# Design review: a minibinder against an Enterococcus avium PRD protein

The target is a PRD domain-containing protein from Enterococcus avium.

Target sequence: MEKHFQLVFPDSEEALIAMHFVNAQLDSPFMNDALVVTDISNQILDIVSKESGVLLDAEELTYSINRFLSHLKFFILKYLHNEKANQSEDSTMFRYLEKHFPETKRIVDIIDNYLKTNQAWEITNEDKMYLTIHINKLIGE

Starting binder: SMTVVERVAEILKEMQQRVVDLGLAGLIEEAKEVTEERIEEVEEVMEEAGPTEEERAEMERMIKSALRNVSRFLAMLQ

Predicted starting complex, target first:
């Protein structure tokens, strides 16, 4: 067995992000999406601020808050446009991340419940990993 | 004694944990290098062990899943 696996990394993270933005804009009313994205983003930011004890005010955008909100918009637009989530994922990286950041895990679980209750969204372990990464950057975990 | 499938699973698990640590520290190129090195190690382990057709198929699925996980994680960091 001398088979080599093809190792393919994204050539550019910008290209992956741009493709997601293009998909998120298809067939969507621009103004309605903007209002919904803002509302959900602010609610998530409020959850993070309240549960972490870190003052995070959407009206006083720092570079870190602005980056976090940009990541949330990307995530929320994916769900508004009903983009399919993967099933039966290997959770190795997510579980490792969870163990290292138990406070962030607690916050993400609250966000998960908010999205399930208020939007009927079932977020995936990949989505939770995405949130964990960016919440950790925001609150300094 | 570990089976070849268990040995490969352990290598891939440790690889993914290492990628998380490096990626969170901002060391993206290092995370890519670790991934390449660990995949080479997995290929060597599989070649040495001479797995059955079923074992090979399972390990190939594990490798593809781990690589997809690494790729998606690194993309999320941007």
């Amino acid at each position: 067995m001398e088979k080599h696996f093809q190792l393919v990394f994204p050539d550019s993270e910008e290209a992956l992000i741009a493709m997601h933005f293009v998909n998120a804009q298809l067939d969507s009313p621009f103004m309605n999406d903007a209002l919904v994205v803002t509302d959900i983003s602010n609610q998530i930011l409020d959850i993070v601020s309240k549960e972490s004890g870190v003052l995070l005010d959407a009206e006083e955008l720092t570079y870190s808050i602005n980056r976090f909100l940009s990541h949330l918009k990307f995530f929320i637009l994916k769900y508004l446009h009903n983009e399919k989530a993967n099933q039966s994922e290997d959770s190795t990286m997510f579980r490792y991340l969870e163990k290292h950041f138990p406070e962030t895990k607690r916050i993400v679980d609250i966000i998960d419940n908010y999205l399930k209750t208020n939007q009927a969204w079932e977020i995936t372990n990949e989505d939770k990993m995405y949130l964990t990464i960016h919440i950790n950057k925001l609150i300094g975990e | 004694s570990m089976t070849v499938v268990e040995r490969v699973a352990e290598i891939l698990k440790e690889m993914q944990q290492r990628v998380v640590d490096l990626g969170l520290a901002g060391l993206i190129e290092e995370a890519k290098e670790v991934t390449e090195e660990r995949i080479e190690e997995v290929e060597e382990v599989m070649e040495e062990a001479g797995p059955t057709e079923e074992e090979r198929a399972e390990m190939e699925r594990m490798i593809k899943s781990a690589l997809r996980n690494v790729s998606r994680f690194l993309a999320m960091l941007q």

All structures and binding effects described here are computed predictions, not measurements.

## 1. Pro51Ser, Ile63Val and Leu77Ile

Binder Pro51 lies in a loop without steady target contact. On helix 3, Ile63 packs against target Phe5 and the Leu77 backbone hydrogen-bonds to target Lys137. Modeling suggests that the mutant retains its affinity. Val63 and Ile77 keep those contacts, and Ile77 adds packing against target Ile133 and Lys137. Both substitutions are conservative, which probably explains the tolerance. The starting design remains the parent.

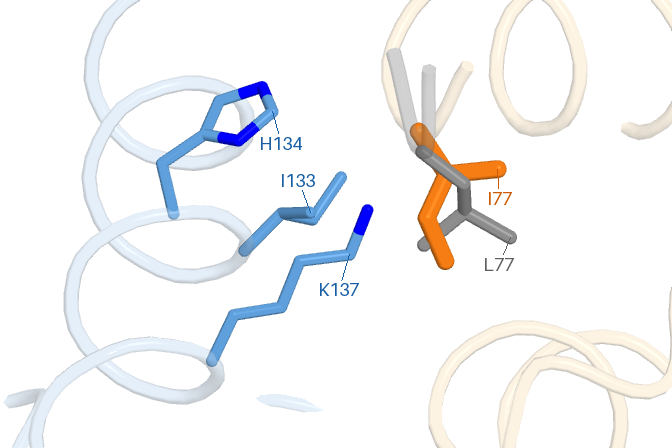
Leu77Ile beside target Ile133, His134 and Lys137, with the old side chain gray, the new one orange and target residues blue. Here and below, any dashes link polar atoms that lie close in one sampled model; the text counts only contacts that most of the models share.

## 2. Asp21Val, Leu24Phe and Glu47Arg

On binder helix 1, Asp21 hydrogen-bonds to and packs against target Tyr96, while Leu24 rests on target Phe101. Glu47, on helix 2, has no steady contact. Predicted affinity goes down, and the mutant has no reliable placement on the target. The helix 1 substitutions are the likelier suspects because they alter contact residues, but neither is isolated.

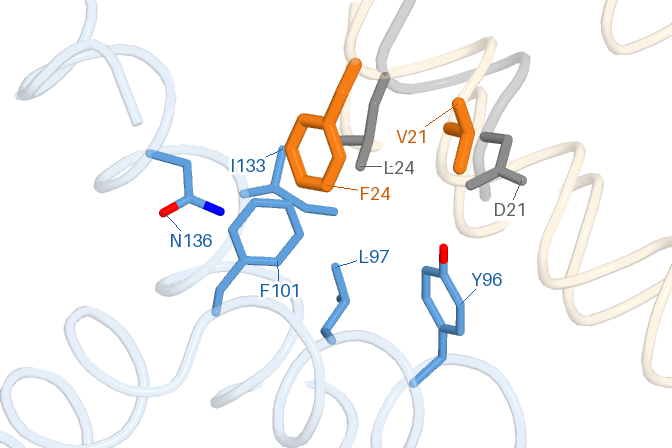
Leu24Phe and Asp21Val with target Tyr96, Leu97, Phe101, Ile133 and Asn136.

## 3. Ile39Ala

Binder Ile39, on helix 2, packs against target Leu7. Modeled binding remains comparable after the substitution. Alanine only grazes target Phe5 and Leu7, so the larger side chain's packing appears dispensable. The parent is kept.

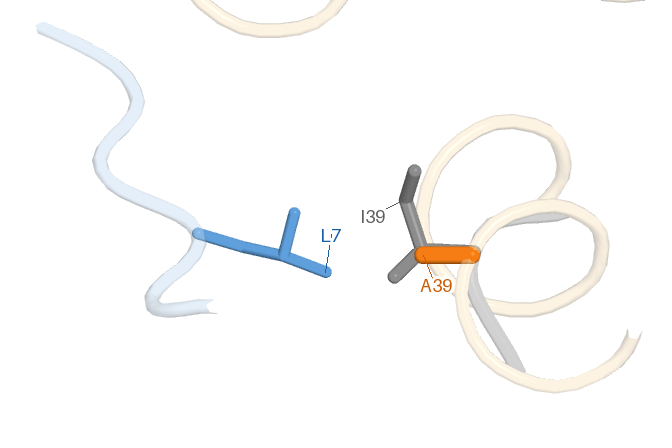
Ile39Ala beside target Leu7.

## 4. Ile63Thr

This substitution puts a hydroxyl into the branched binder side chain that meets target Phe5. Once it is made, the predicted interaction is preserved. Threonine still packs against Phe5, suggesting that the site accepts some polarity. Helix 2 gains contacts near the target's N-terminus, while binder Asn69 loses target Met93. The substitution is not adopted here.

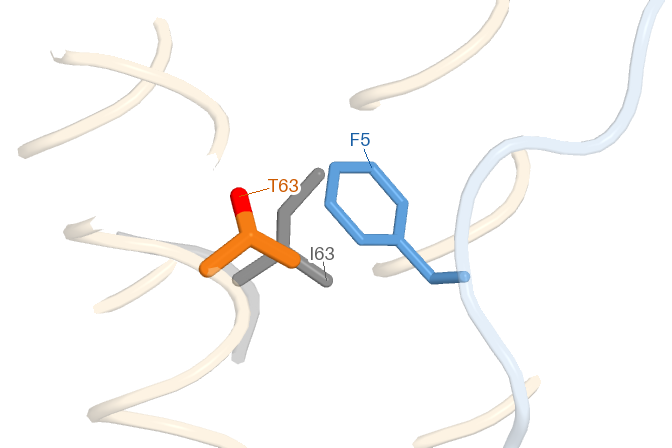
Ile63Thr beside target Phe5.

## 5. Asp21Gln

Binder Asp21, the hydrogen-bond partner of target Tyr96, becomes longer and neutral. This mutant is predicted to bind worse, and modeling cannot place it with confidence. Glutamine may fit poorly against the tyrosine, but without a dependable structure the cause is unresolved.

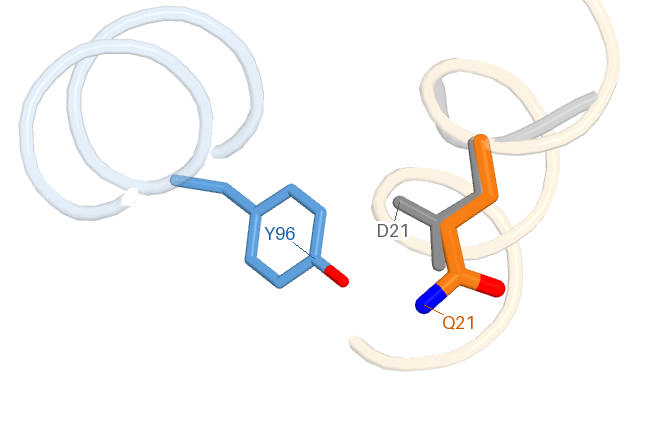
Asp21Gln near target Tyr96, with the mutant laid onto the parent's pose.

## 6. Gln16Asn, Glu36Trp and Ser65Gly

Binder Gln16 (helix 1) packs against target Thr92 and Met93, Glu36 (helix 2) meets target Leu7, and Ser65 (helix 3) brushes target Asp90. Think of the combination as a predicted downgrade. No trustworthy binding arrangement emerges. Shorter reach at 16, bulk at 36 or a helix-weakening glycine at 65 could each contribute.

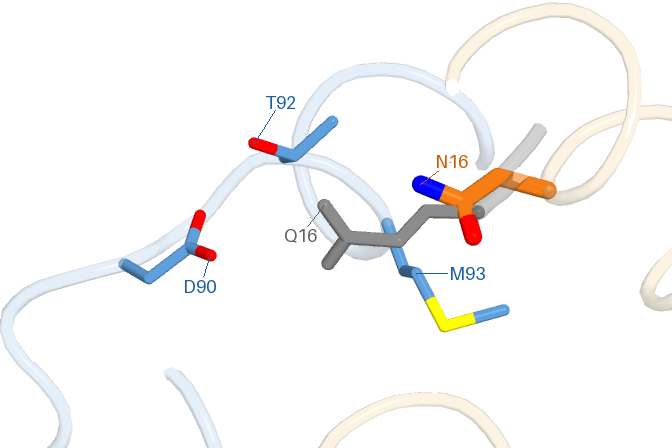
Gln16Asn with target Asp90, Thr92 and Met93.

## 7. Leu24Gln, Arg72Phe and Gln78Leu

Binder Leu24 contacts target Phe101, and Arg72 on helix 3 forms a salt bridge with target Glu126. The terminal Gln78 lightly touches target Glu13, Arg67 and His71. Modeling suggests that the mutant loses affinity, and its placement is uncertain. It puts a polar group at a hydrophobic contact and an aromatic ring where an acid had a partner. Either mismatch could matter.

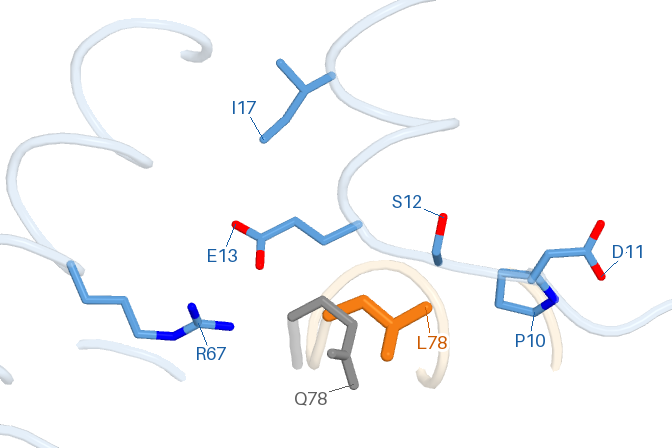
Gln78Leu near target Pro10, Asp11, Ser12, Glu13, Ile17 and Arg67.

## 8. Met76Ile

Binder Met76, late in helix 3, packs against target Glu126, Met129, Tyr130 and Ile133, and its backbone hydrogen-bonds to target His134. Predicted affinity stays about the same. Isoleucine packs against Tyr130, Ile133 and His134 but gives up the other contacts. Its hydrophobic surface, with added packing elsewhere, may compensate. The parent keeps methionine.

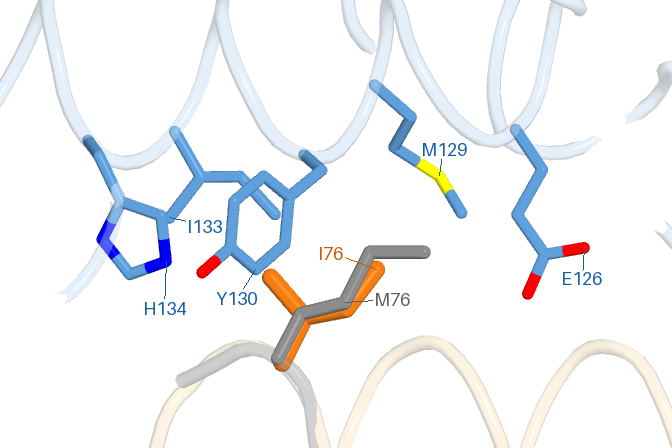
Met76Ile among target Glu126, Met129, Tyr130, Ile133 and His134.

## 9. Arg72Asn

Binder Arg72, which packs against and pairs with target Glu126, becomes a short neutral amide. Modeled binding improves. Asn72 hydrogen-bonds to Glu126, so the salt bridge is not required. Binder Glu43 and Ser71 gain hydrogen bonds to the target backbone at His4 and Val8, and binder Glu44 reaches target Met1. A compact donor may let the helix seat better. This mutant becomes the parent.

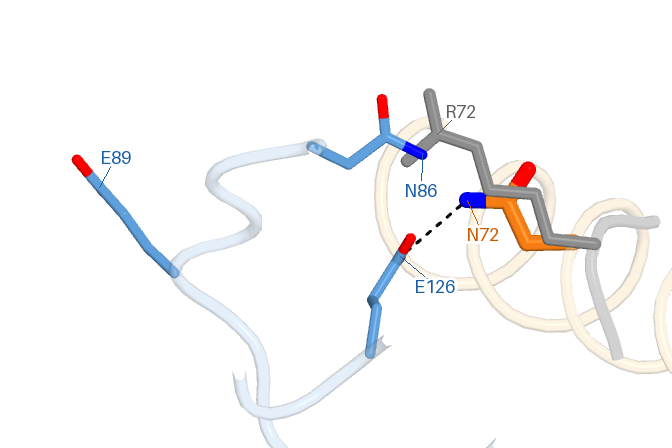
Arg72Asn with target Asn86, Glu89 and Glu126.

## 10. Ile63Leu

Binder Ile63, against target Phe5, changes its branching but not its size. The predicted interaction is preserved. Leucine keeps the Phe5 contact, while helix 2 loses packing against target Met1, Leu7 and Phe9, which suggests that those contacts contribute little. The parent is unchanged.

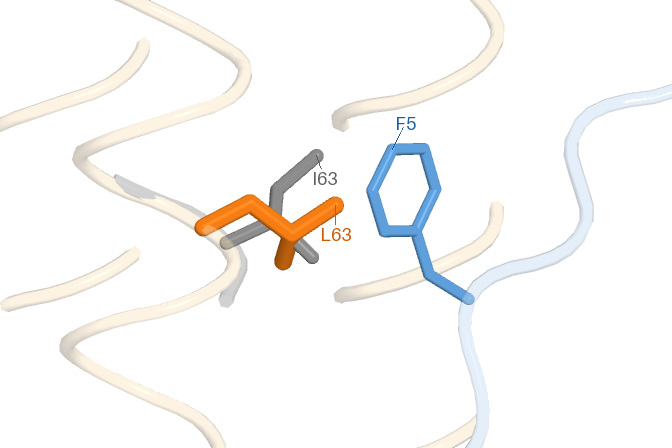
Ile63Leu beside target Phe5.

## 11. Glu44Asn

Binder Glu44, on helix 2, packs against target Met1. The mutant is expected to bind about as well as the parent. The shorter asparagine has no steady contact, and the hydrogen bonds to target His4 and Val8 also disappear. These contacts therefore seem a poor explanation for the benefit of Asn72. Glu44 stays.

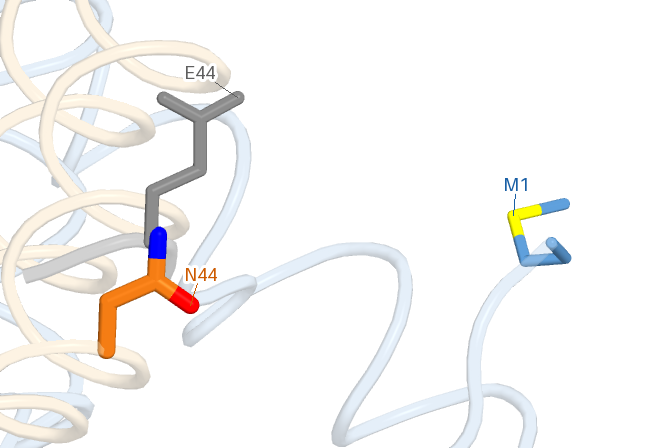
Glu44Asn near target Met1.

## 12. Arg56Thr

Binder Arg56, early in helix 3, has no steady target contact. Think of this substitution as neutral for predicted binding. Threonine makes no lasting contact either, which probably explains the result, although contacts elsewhere with target Met1 and Val8 lapse. The parent stands.

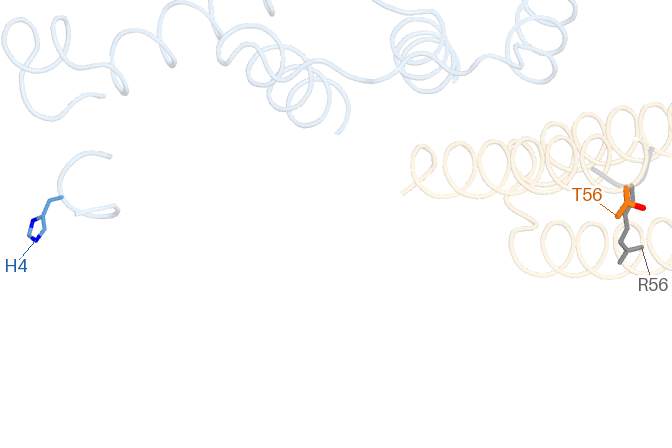
Arg56Thr near target His4.

## 13. Leu24Phe, Ser71Asp and Phe73Met

Binder Leu24 rests on target Phe101. On helix 3, Ser71 hydrogen-bonds to the backbone of target Val8, and Phe73 packs against target Met93 and Ile133. Modeling suggests that the mutant loses affinity. Phe24 adds target Leu97, Ile133 and Asn136, Met73 adds Leu97, and Asp71 has no steady partner. The binder shifts, and helix 2 loses contacts with target Leu7 and Phe9. Repacking may displace it, but no single substitution can be blamed.

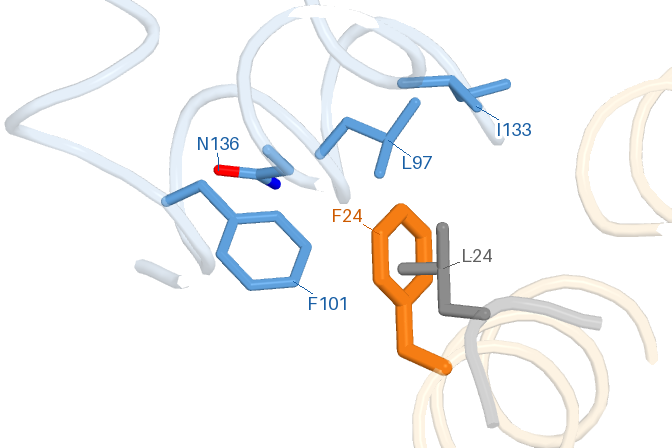
Leu24Phe among target Leu97, Phe101, Ile133 and Asn136.

## 14. Asn72His

Binder Asn72 hydrogen-bonds to target Glu126. With histidine in its place, predicted affinity goes down. The hydrogen bond survives, while helix 2 contacts with target Met1 and His4 are lost. Since arginine also fares worse than asparagine, small size may matter here as well as hydrogen bonding.

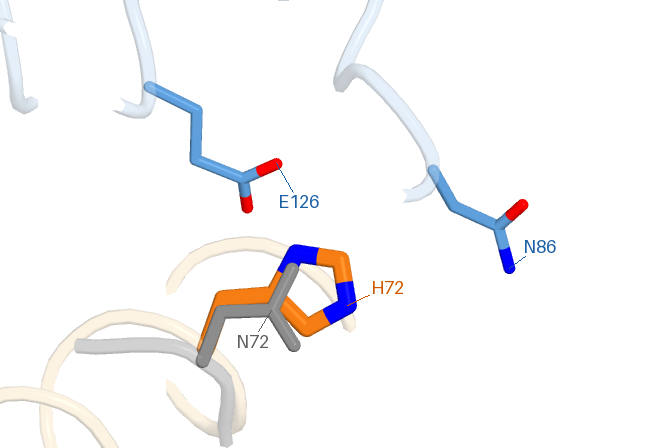
Asn72His with target Asn86 and Glu126.

## 15. Ile63Thr with Asn72 in place

Binder Ile63 still packs against target Phe5, and threonine now enters a parent carrying Asn72. Modeled binding improves. Thr63 keeps the same contact, and the gains lie elsewhere: binder Gln16 hydrogen-bonds to target Asp90, Leu24 reaches target Leu97, and Ile39 meets target Phe5. The substitution was neutral in the starting design, so its effect appears to depend on background, and its own contact does not explain it. This mutant becomes the parent.

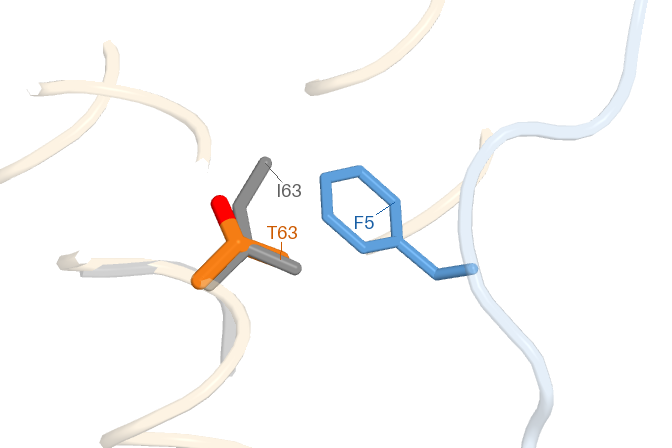
Ile63Thr beside target Phe5.

## 16. Leu24Phe

Binder Leu24 now packs against target Leu97 and Phe101, and this time it changes alone. Once phenylalanine is introduced, the predicted interaction is severely undermined. The ring keeps both contacts and extends to target Ile133 and Asn136, so touching more residues does not ensure a better fit. It may be too bulky or rigid for this site, consistent with both earlier mutants containing it.

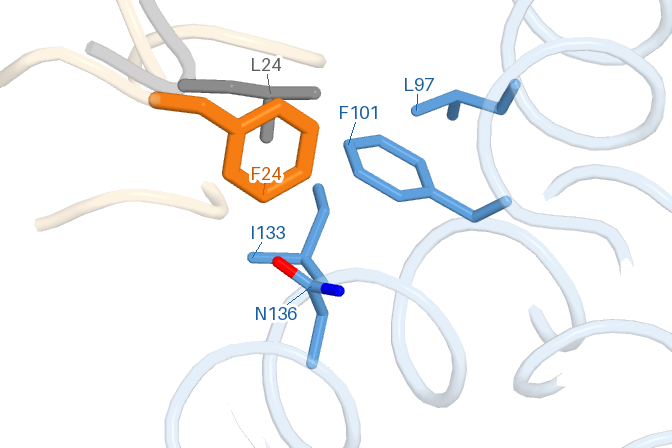
Leu24Phe among target Leu97, Phe101, Ile133 and Asn136.

## 17. Glu36Ile

Binder Glu36, on helix 2, packs against target Leu7. The isoleucine mutant is predicted to bind worse. It still meets Leu7, so the contacts do not explain the loss. Glutamate's charge or greater helix propensity may be useful here.

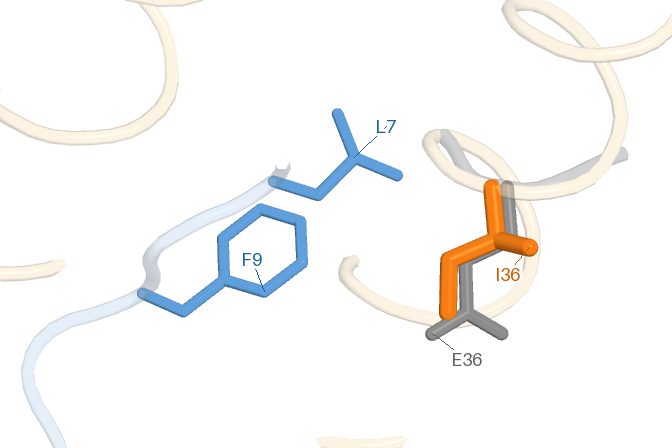
Glu36Ile with target Leu7 and Phe9.

## 18. Arg68Tyr

Binder Arg68, on helix 3, forms a salt bridge with target Glu126 and hydrogen-bonds to the backbone of target Asn86. Think of tyrosine as a predicted upgrade. It hydrogen-bonds to both partners and packs against target His20, Gln87, Ser88 and Glu126. Binder Asp21 and Leu24 also reach target His100, although Met76 and Leu77 lose some contacts. The likely advantage is a broad packing surface that retains a polar tip. This mutant becomes the parent.

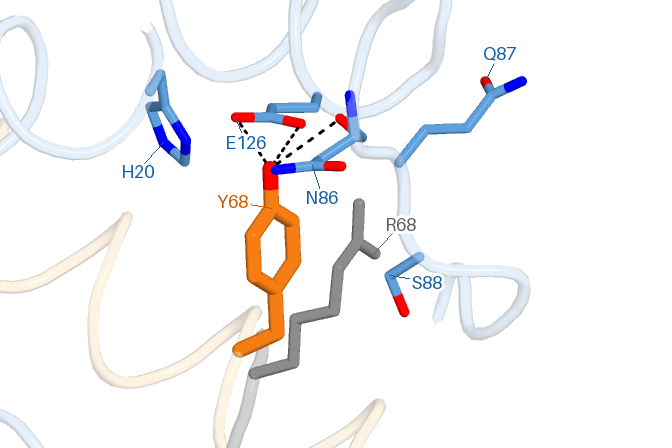
Arg68Tyr among target His20, Asn86, Gln87, Ser88 and Glu126.

## 19. Asp21Met, Glu47Lys and Ser65Asn

Binder Asp21 packs against target Tyr96 and hydrogen-bonds to it and to target His100. Glu47 grazes target Met1, and the Ser65 backbone hydrogen-bonds to target Ser88. Modeling suggests that the mutant gains affinity. Met21 packs against Tyr96 and His100, Lys47 has no steady contact, and Asn65 only brushes target Glu89 and Asp90. Binder Met76 and Leu77 recover their lost contacts, while helix 1 gives up packing against target Leu97.

A flexible, nonpolar methionine may suit the two rings better than valine or glutamine would, but the backgrounds differ and these three substitutions are not separated. All three are carried forward.

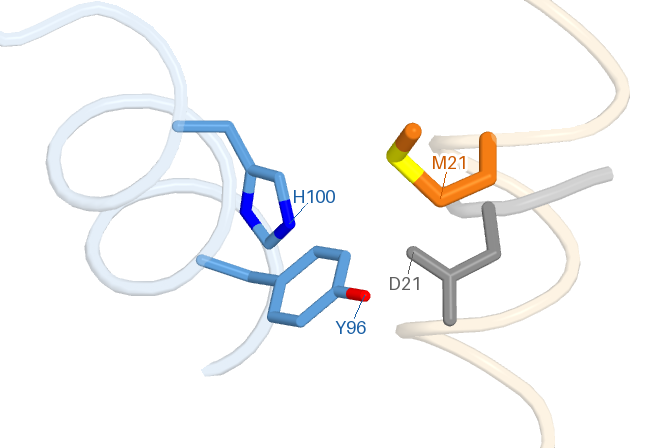
Asp21Met beside target Tyr96 and His100.

## The resulting design

The last mutant is the best overall, with a confidently modeled interface and far better predicted binding than the starting design. It carries Asp21Met, Glu47Lys, Ile63Thr, Ser65Asn, Arg68Tyr and Arg72Asn.

Final binder: SMTVVERVAEILKEMQQRVVMLGLAGLIEEAKEVTEERIEEVEEVMKEAGPTEEERAEMERMTKNALYNVSNFLAMLQ

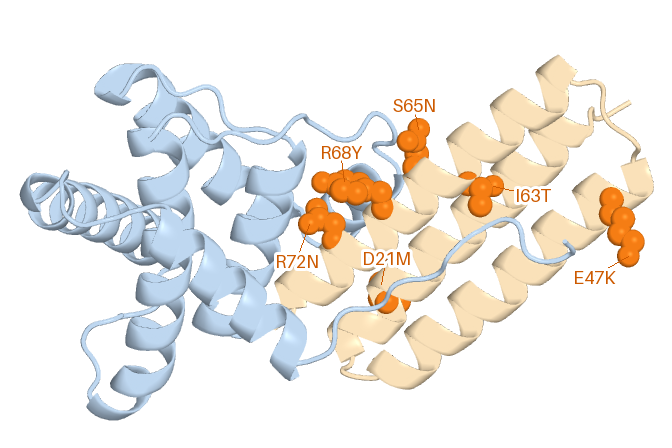
The final complex, with the target pale blue, the binder pale orange and side chains that differ from the start as orange spheres.

## What this target wants

The predictions favor an interface carried by binder helices 1 and 3, with a nonpolar center. Binder Val19, Val20, Val70 and Phe73 gather around target Met93, while Phe73, Met76 and Leu77 cover target Ile133. Binder Gln17, Val20 and Met21 lie against target Tyr96, and Leu24 meets target Phe101. Position 24 favors leucine, whereas 76 and 77 also tolerate isoleucine.

Around this center, the models favor polar partners: binder Gln16 for target Asp90, Arg61 for target Glu89, and Asn69 for target Ser88 and the Asp90 backbone. Near target Glu126, tyrosine at binder position 68 and a small amide at 72 are each preferred to arginine, although Asn72 is not among the final model's steady contacts. Contacts with the target's N-terminal segment fluctuate and are also absent there, so they are a weak basis for design, despite the benefit of Thr63.

The predictions argue most strongly against phenylalanine at binder position 24. They also disfavor glutamine at 21, isoleucine at 36 and histidine at 72, each in the one background tested.